Design review of a minibinder against a DUF3240 domain-containing protein

The target is a DUF3240 domain-containing protein from a Gammaproteobacteria bacterium, and the sequence used may be just one domain of it. The site is a helical surface with an adjoining loop, where hydrophobic and charged side chains lie close together.

Target sequence: MSDTELTLLSLVVSPMIEDSLVDWLLARDEVPGFTSAAVNGHGSSAHSMSLAEQVSGRRRQVLFQLHLPALQAQSLVTALKRDFGDSGIHYWLVPLLACGHL

Starting binder, 84 residues: SRVVEKFEYPDFSMYFIEKDGKLYAVVQILIDGLLAVNVFELVPESEAAIENGIYEPRKLKRGKVEPGEDWEAQAVEILDKLVQ

A model of the two together, with the target as the first chain:
Amino acid sequence: MSDTELTLLSLVVSPMIEDSLVDWLLARDEVPGFTSAAVNGHGSSAHSMSLAEQVSGRRRQVLFQLHLPALQAQSLVTALKRDFGDSGIHYWLVPLLACGHL
Amino acid sequence: SRVVEKFEYPDFSMYFIEKDGKLYAVVQILIDGLLAVNVFELVPESEAAIENGIYEPRKLKRGKVEPGEDWEAQAVEILDKLVQ
């Protein structure tokens, strides 16, 4: 896999599962590091909402971001689905044009 | 205390518990042989938030314990001792 396949994984999660997700990510050797930020969610996603999704709410959530090779990002999403499937996590993957330090 | 909703996976669980008119969540994850437990009160911000099912979690406790054989019973026991 080449550097052109680096992928940004973004996760939006409830504050309720934030610390569980931090612990889970830190326990995995393939996770190179991540950043998180408090964010406000806006939307009307009431359809078929579980209680976990309702607690995630439309107000306060936590955004996690990390980038890693595309295959590892896909593998990480598969593991997240297995371990956190009904927890109300939203994710997306974005291919990166470049990354580095200046 | 009454579990009103739950989600259970081999290494992760969430229990939503009603007690004395209040709603709580106990989130458990097994990491390295210990059960990481996070307990929240789920607080509505307004009357409209209650009707729309919108709650803000406020953390009451974070800890690690030895996992029991019945995670649901363990979650209820942890909450009952914390909130008297």
């Amino acid at each position: 896999m080449s550097d052109t396949e680096l992928t940004l994984l973004s996760l939006v999660v409830s504050p309720m599962i934030e610390d569980s997700l931090v612990d889970w990510l830190l326990a995995r050797d393939e996770v190179p590091g991540f950043t998180s930020a408090a964010v406000n969610g806006h939307g009307s996603s009431a359809h078929s909402m579980s209680l976990a999704e309702q607690v995630s709410g439309r107000r306060r959530q936590v955004l996690f971001q990390l980038h890693l090779p595309a295959l590892q990002a896909q593998s990480l999403v598969t593991a997240l689905k297995r371990d956190f499937g009904d927890s109300g996590i939203h994710y997306w993957l974005v291919p990166l044009l470049a990354c580095g330090h200046l | 205390s009454r579990v009103v909703e739950k989600f259970e996976y081999p290494d992760f669980s969430m229990y939503f518990i009603e007690k004395d008119g209040k709603l709580y969540a106990v989130v458990q994850i097994l990491i390295d042989g210990l059960l990481a437990v996070n307990v929240f009160e789920l607080v509505p911000e307004s009357e409209a938030a209650i009707e729309n099912g919108i709650y803000e979690p406020r953390k009451l406790k974070r800890g690690k314990v030895e996992p029991g054989e019945d995670w649901e019973a363990q979650a209820v026991e942890i909450l009952d001792k914390l909130v008297q």

All structures here are computed, and every effect on binding is judged from those models rather than measured.

The starting binder meets the site with its strands. Its Phe16, Phe40 and Pro57 gather around target Met16, while its Phe12, Ile29 and Ile31 cover the area around target Trp24 and Phe84. Binder Lys59 and Arg62 pair with target Asp19, and Arg62 also reaches target Asp23. Each round is compared with the baseline, the best design up to that point.

Round 1 makes Y9T. Should the binder carry this edit, its predicted affinity will rise sharply. Tyr9, on the binder's first strand, lies against target Gly85 and Asp86 and hydrogen bonds to Asp86. Threonine instead rests against target Asp83 and hydrogen bonds to its backbone. The smaller residue may let the strand settle more comfortably beside the target. Y9T joins the baseline.

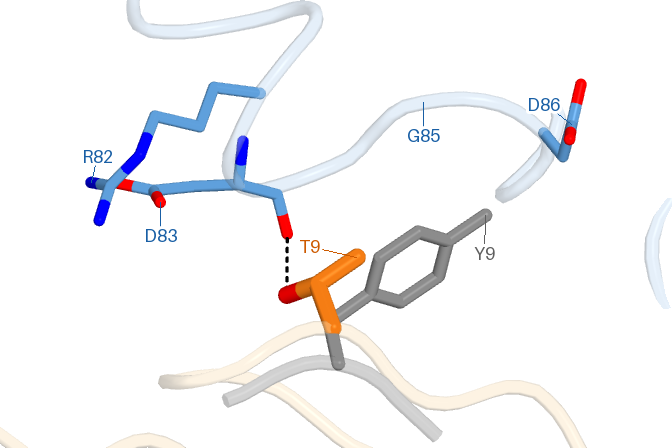
Y9T beside target Arg82, Asp83, Gly85 and Asp86, with the old side chain gray, the new one orange and target residues blue. Only one of the repeated predictions is pictured each time, with dashes for its possible hydrogen bonds; some don't hold up in repeat predictions, and the text doesn't count them.

Round 2 applies I54L, which is predicted to be about neutral for binding. Ile54, in a binder loop, sits against target Ala46 and Arg58, whereas leucine only grazes Arg58. That packing appears to contribute little, and the baseline keeps isoleucine.

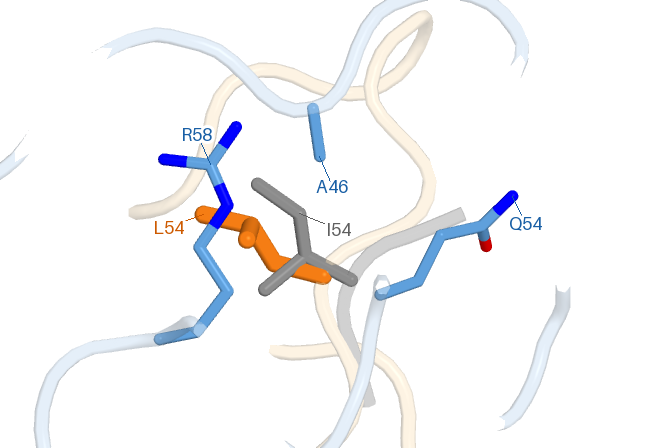
I54L with target Ala46, Gln54 and Arg58.

Round 3 swaps in P57A, K59R and R62Q on the fifth strand, leaving a weaker binder in the model. Alanine loses most of proline's contact with target Met16. Arg59 keeps the salt bridge to target Asp19, but neutral Gln62 offers only a hydrogen bond to Asp19 where arginine bridged both Asp19 and Asp23. Lost packing and lost charge are both plausible causes, and none of the edits is kept.

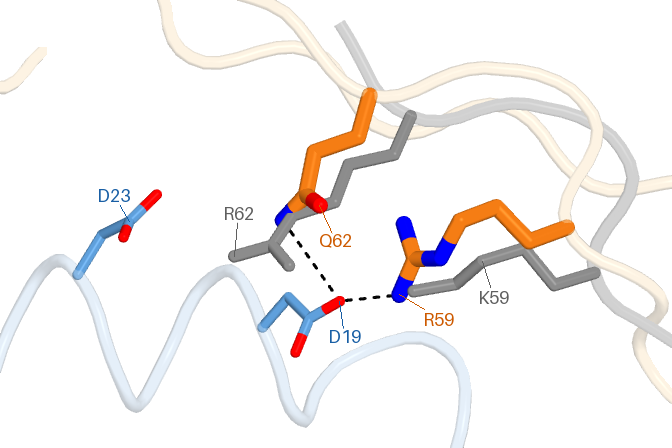
R62Q and K59R with target Asp19 and Asp23.

In round 4 the binder takes on N52S, and its engagement with the target is expected to be preserved. Asparagine and serine, in the binder's first helix, both just brush target Ala46 and His47. Binder Ala25 gains contact with target Met16, and Pro57 with target Pro15, to no clear benefit. The baseline stands.

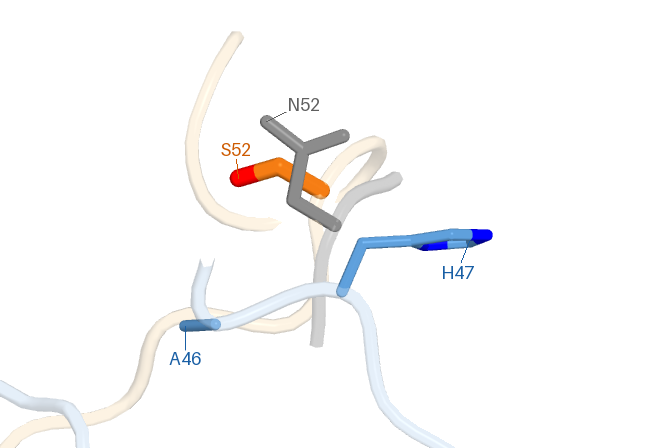
N52S with target Ala46 and His47.

Round 5 tries N52E, with which computed affinity holds about steady. Glutamate trades the faint contacts with target Ala46 and His47 for an equally faint one with Arg58, forming no salt bridge, and binder Pro57 again reaches target Pro15. Position 52 seems too peripheral for these polar substitutions to matter, so asparagine stays.

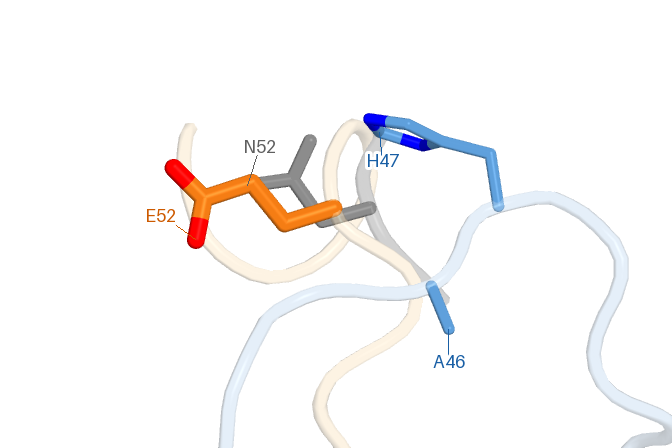
N52E with target Ala46 and His47.

Round 6 applies E56K, predicted to be detrimental to binding. Glu56, on the binder's fifth strand, forms a salt bridge with target Arg60, while lysine finds no lasting partner. The edit both removes an attraction and puts a positive charge near a run of target arginines, and either could account for the loss. It is dropped.

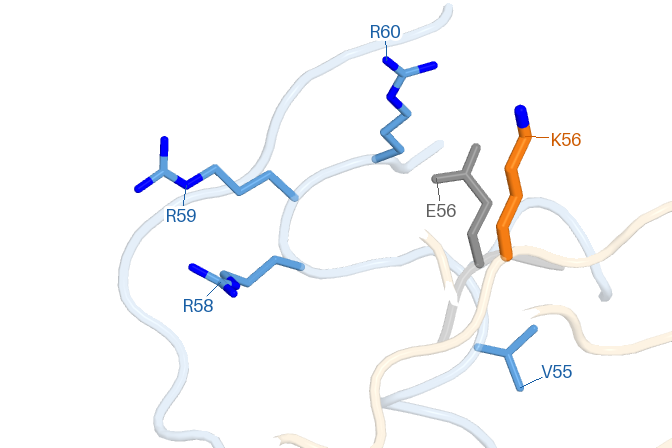
E56K with target Val55, Arg58, Arg59 and Arg60.

Swapping in A25F in round 7 leaves the binder with weaker predicted binding. Ala25, on the third strand, hardly reaches target Met16, and phenylalanine makes full contact with it. However, binder Val27 loses its contact with Met16, Thr9 its packing against target Asp83, and Glu5 its hydrogen bond to the backbone of target Leu51. The ring probably crowds an already occupied area, so alanine is retained.

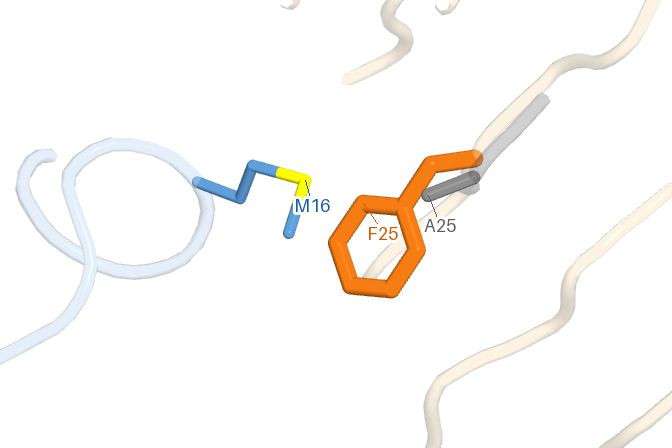
A25F with target Met16.

If the binder takes on T9S, R62S and E69P, as in round 8, its modelled engagement is impaired. Ser9 keeps the hydrogen bond to the target Asp83 backbone but, lacking threonine's methyl group, loses the packing. Ser62 gives up the salt bridges to target Asp19 and Asp23. Binder loop position 69 has no stable target contact in either form. The lost bridges are a likely cause, though not an isolated one, and the set is discarded.

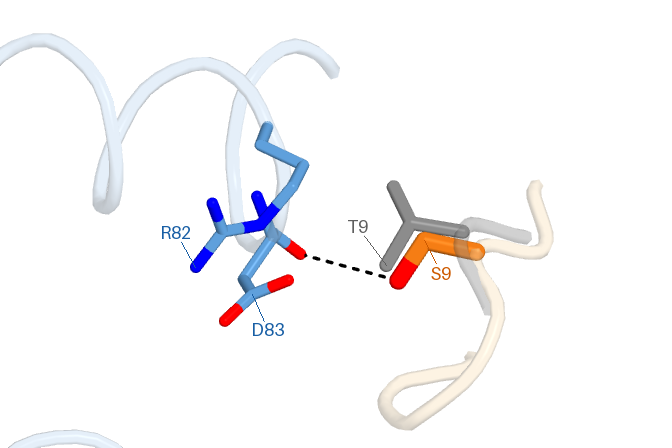
T9S with target Arg82 and Asp83.

Round 9 makes Y55F, and predicted affinity stays about level. On the fifth strand, tyrosine skims target Leu51 and Gln54, and phenylalanine skims Gln54 and Val55. The hydroxyl seems to do little for the interface, and the baseline is unchanged.

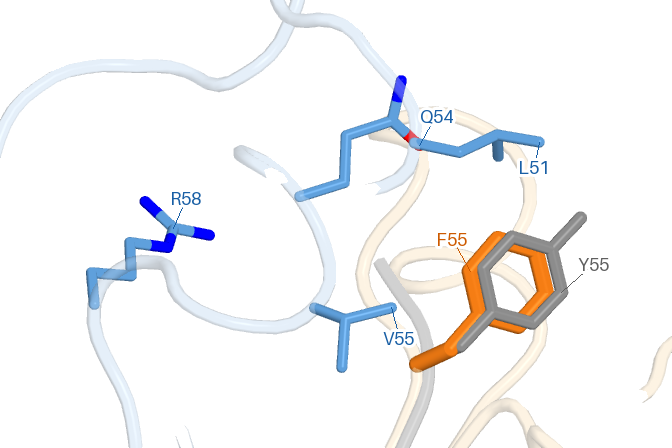
Y55F with target Leu51, Gln54, Val55 and Arg58.

Round 10 applies L23I, V27M and I29T to the third strand, a combination predicted to be severely detrimental. Binder Leu23 has only a marginal contact with target Leu51, but Val27 lies against target Met16, and Ile29 against Ser20, Trp24 and Phe84. The edited complex cannot be placed reliably, so there are no new contacts to read. A polar threonine on that hydrophobic patch is a reasonable suspect, as is a longer side chain beside Met16. All are rejected.

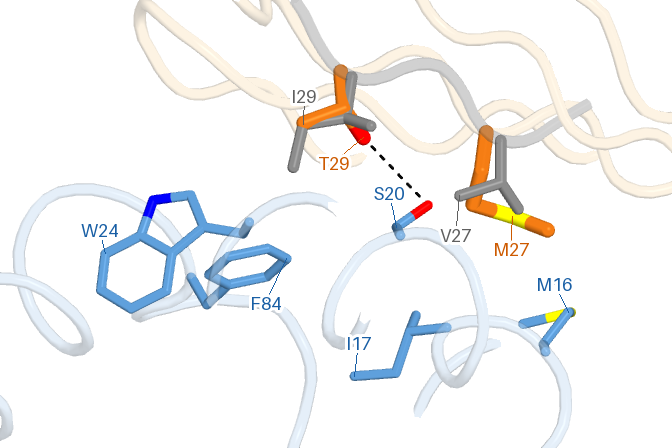
I29T and V27M with target Met16, Ile17, Ser20, Trp24 and Phe84.

Round 11 swaps in F16M, F40Y and N52M, leaving a far weaker binder by prediction, again without a trustworthy arrangement of the complex. Binder Phe16 and Phe40, on the second and fourth strands, both contact target Met16, and Phe16 also meets target Leu51 and Ala52. Since position 52 has tolerated other edits, removing one ring and adding a hydroxyl to the other seems the likelier problem. The baseline stays.

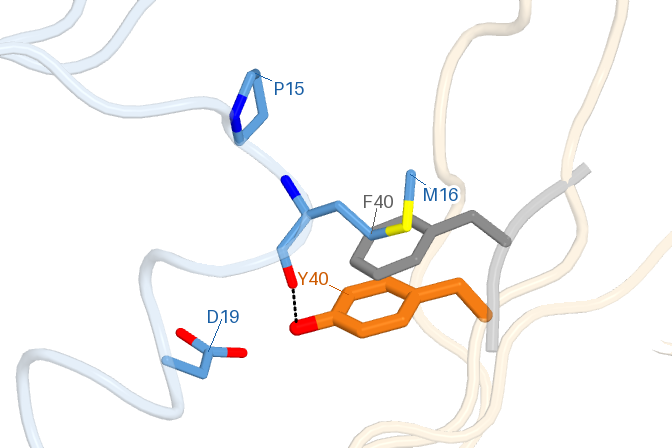
F40Y with target Pro15, Met16 and Asp19.

In round 12 the binder takes on T9K, and its engagement is expected to be enhanced. Lysine gives up threonine's hydrogen bond to the target Asp83 backbone and lies along Asp83 and Gly85. No salt bridge appears, but a slender, positively charged side chain plausibly suits a surface flanked by target Asp83 and Asp86. T9K enters the baseline.

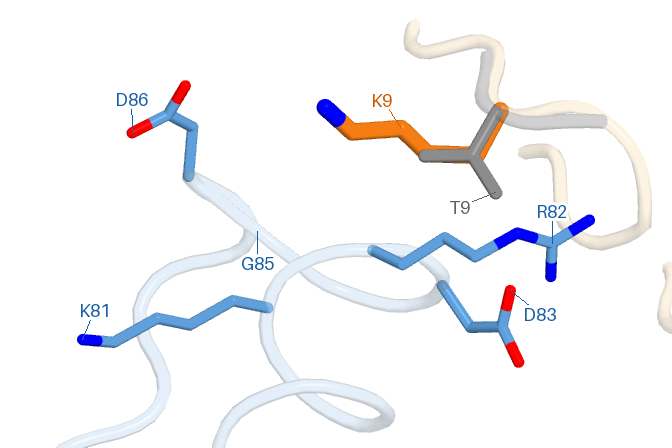
T9K with target Lys81, Arg82, Asp83, Gly85 and Asp86.

Round 13 combines D11K, A36R and E56D, and with them predicted affinity rises. Asp11, in a binder loop, sits near the like charge of target Asp83, and lysine removes that repulsion without making a steady contact. On the fourth strand, Arg36 forms a salt bridge with target Asp23, which alanine scarcely reached. Asp56 loses the bridge to target Arg60, so a design can improve without it. The binder also shifts, with Glu5 losing target Leu51 and Phe7 losing target Gly85. Better charge matching probably outweighs these losses, but no single edit can be credited. All three are carried forward.

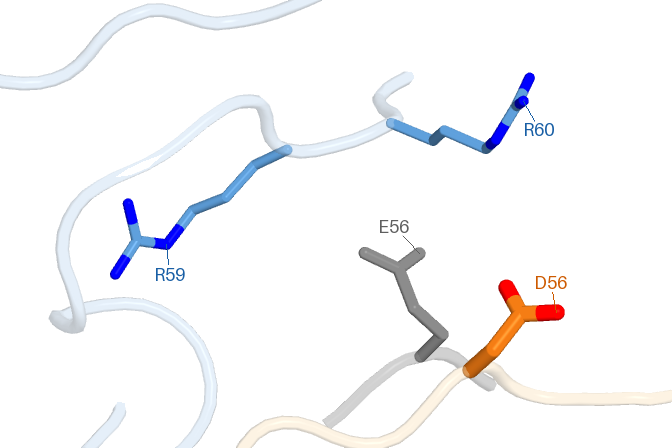
E56D with target Arg59 and Arg60.

Round 14 applies K9S, R62S and A73E, together predicted to be detrimental. Ser9 hydrogen bonds to the target Asp83 backbone in place of lysine's packing on Asp83 and Gly85. Ser62 loses arginine's contact with target Asp19 and its bridge to Asp23, while position 73, in the binder's second helix, stays clear of the target. The binder shifts and its Met14 meets target Ser87. Removing positive charge opposite an acidic surface may explain the decline, and the edits are dropped.

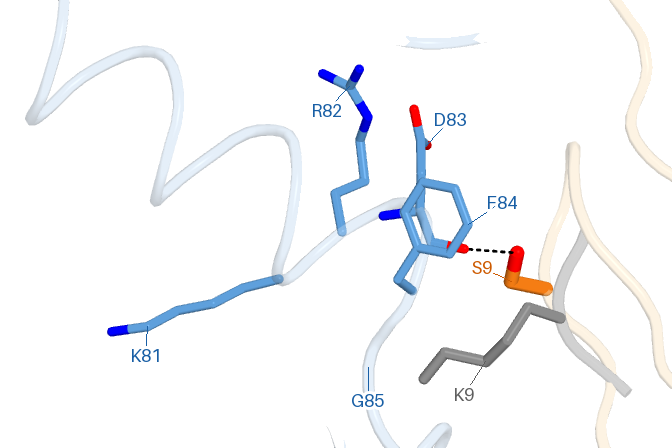
K9S with target Lys81, Arg82, Asp83, Phe84 and Gly85.

Swapping in F16Y, K59Y and R62Y in round 15 leaves a weaker binder in the prediction. Binder Tyr16 still lies against target Met16. Tyr59, however, loses the bridge to target Asp19, and Tyr62 only glances off Asp23. Neutral rings appear to be poor substitutes for positive charges here, and the baseline holds.

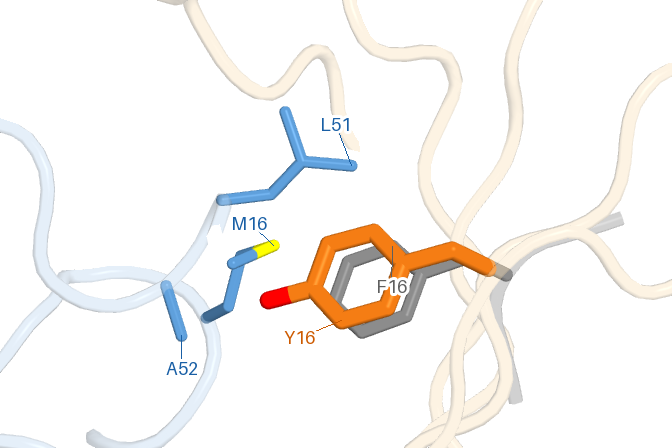
F16Y with target Met16, Leu51 and Ala52.

If the binder takes on I31M, as in round 16, its computed engagement is impaired. Ile31, on the third strand, fits against both target Asp23 and Trp24, while methionine keeps only Trp24. Branched isoleucine seems to fill this spot better than a flexible, unbranched chain, and it stays.

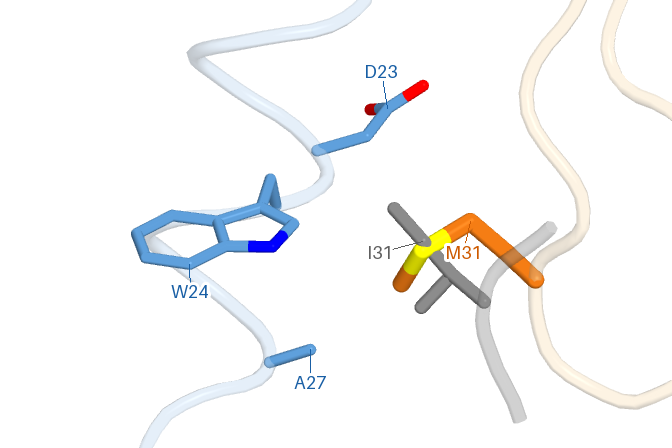
I31M with target Asp23, Trp24 and Ala27.

Round 17 makes F16Y, I31P and R36Y, and predicted affinity falls steeply. Binder Tyr16 keeps its contact with target Met16, which binder Met14 now also reaches. Pro31 makes only slight contact with target Asp23, Trp24 and Ala27, and Tyr36 rests against Asp23 without arginine's salt bridge. Proline also lacks the backbone NH used in strand pairing, so it may disturb the sheet as well as the packing. The set is rejected.

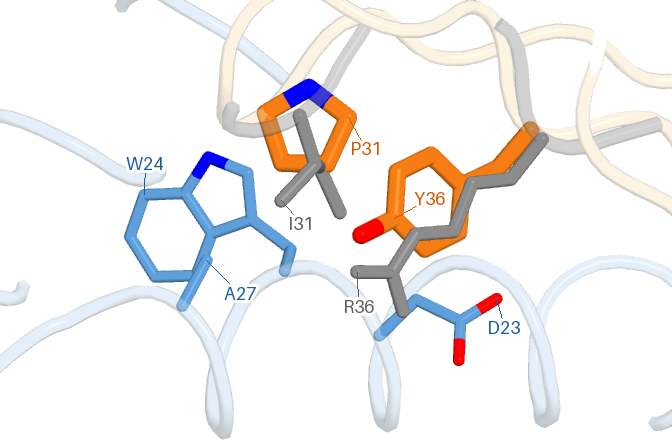
I31P and R36Y with target Asp23, Trp24 and Ala27.

Round 18 applies F12S, A25V and F40L, predicted to be detrimental to binding. On the second strand, Ser12 exchanges phenylalanine's packing against target Ile17 and Phe84 for a hydrogen bond to the Asp83 backbone. Binder Val25 and Leu40 both contact target Met16. As the binder shifts, its Lys9 bridges to target Asp86 and its Met14 meets target Met16 and Ser87, while its Phe7 loses Ser87. The new contacts apparently cannot make up for the lost aromatic surface, and the edits are not kept.

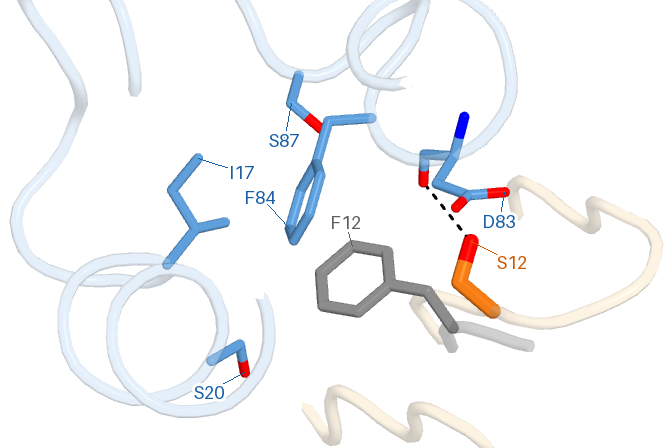
F12S with target Ile17, Ser20, Asp83, Phe84 and Ser87.

The best design overall comes from round 13 and differs from the start by Y9K, D11K, A36R and E56D. It is predicted to bind far better than the starting binder, with a confidently modelled interface.

Final binder: SRVVEKFEKPKFSMYFIEKDGKLYAVVQILIDGLLRVNVFELVPESEAAIENGIYDPRKLKRGKVEPGEDWEAQAVEILDKLVQ

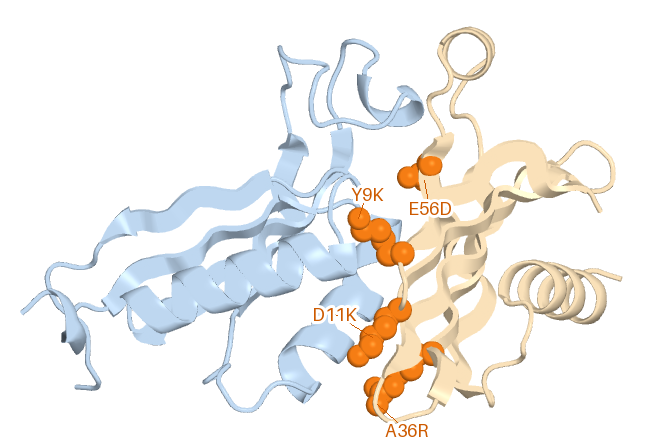
The final complex, with the target pale blue, the binder pale orange and side chains that differ from the start as orange spheres.

For this target, the predictions favor a hydrophobic center bordered by positive charge. Binder Phe16, Phe40 and Pro57 surround target Met16, with a small residue preferred to phenylalanine at binder position 25. Binder Phe12 and Met14 meet target Ile17, and Phe12, Ile29 and Ile31 cover the Trp24 and Phe84 patch. Single edits support isoleucine at 31 and alanine at 25, while the case for the others rests on contacts and combined edits.

At the border, the models favor Arg36, Lys59 and Arg62 facing target Asp19 and Asp23, lysine over threonine or tyrosine at position 9, and probably no acidic residue at position 11 beside target Asp83. They argue against lysine at 56 near the target's arginines, proline in the third strand, smaller or polar residues in the hydrophobic center, and neutral replacements for the salt-bridging basic residues. Conservative edits at binder positions 52, 54 and 55 are predicted to change little.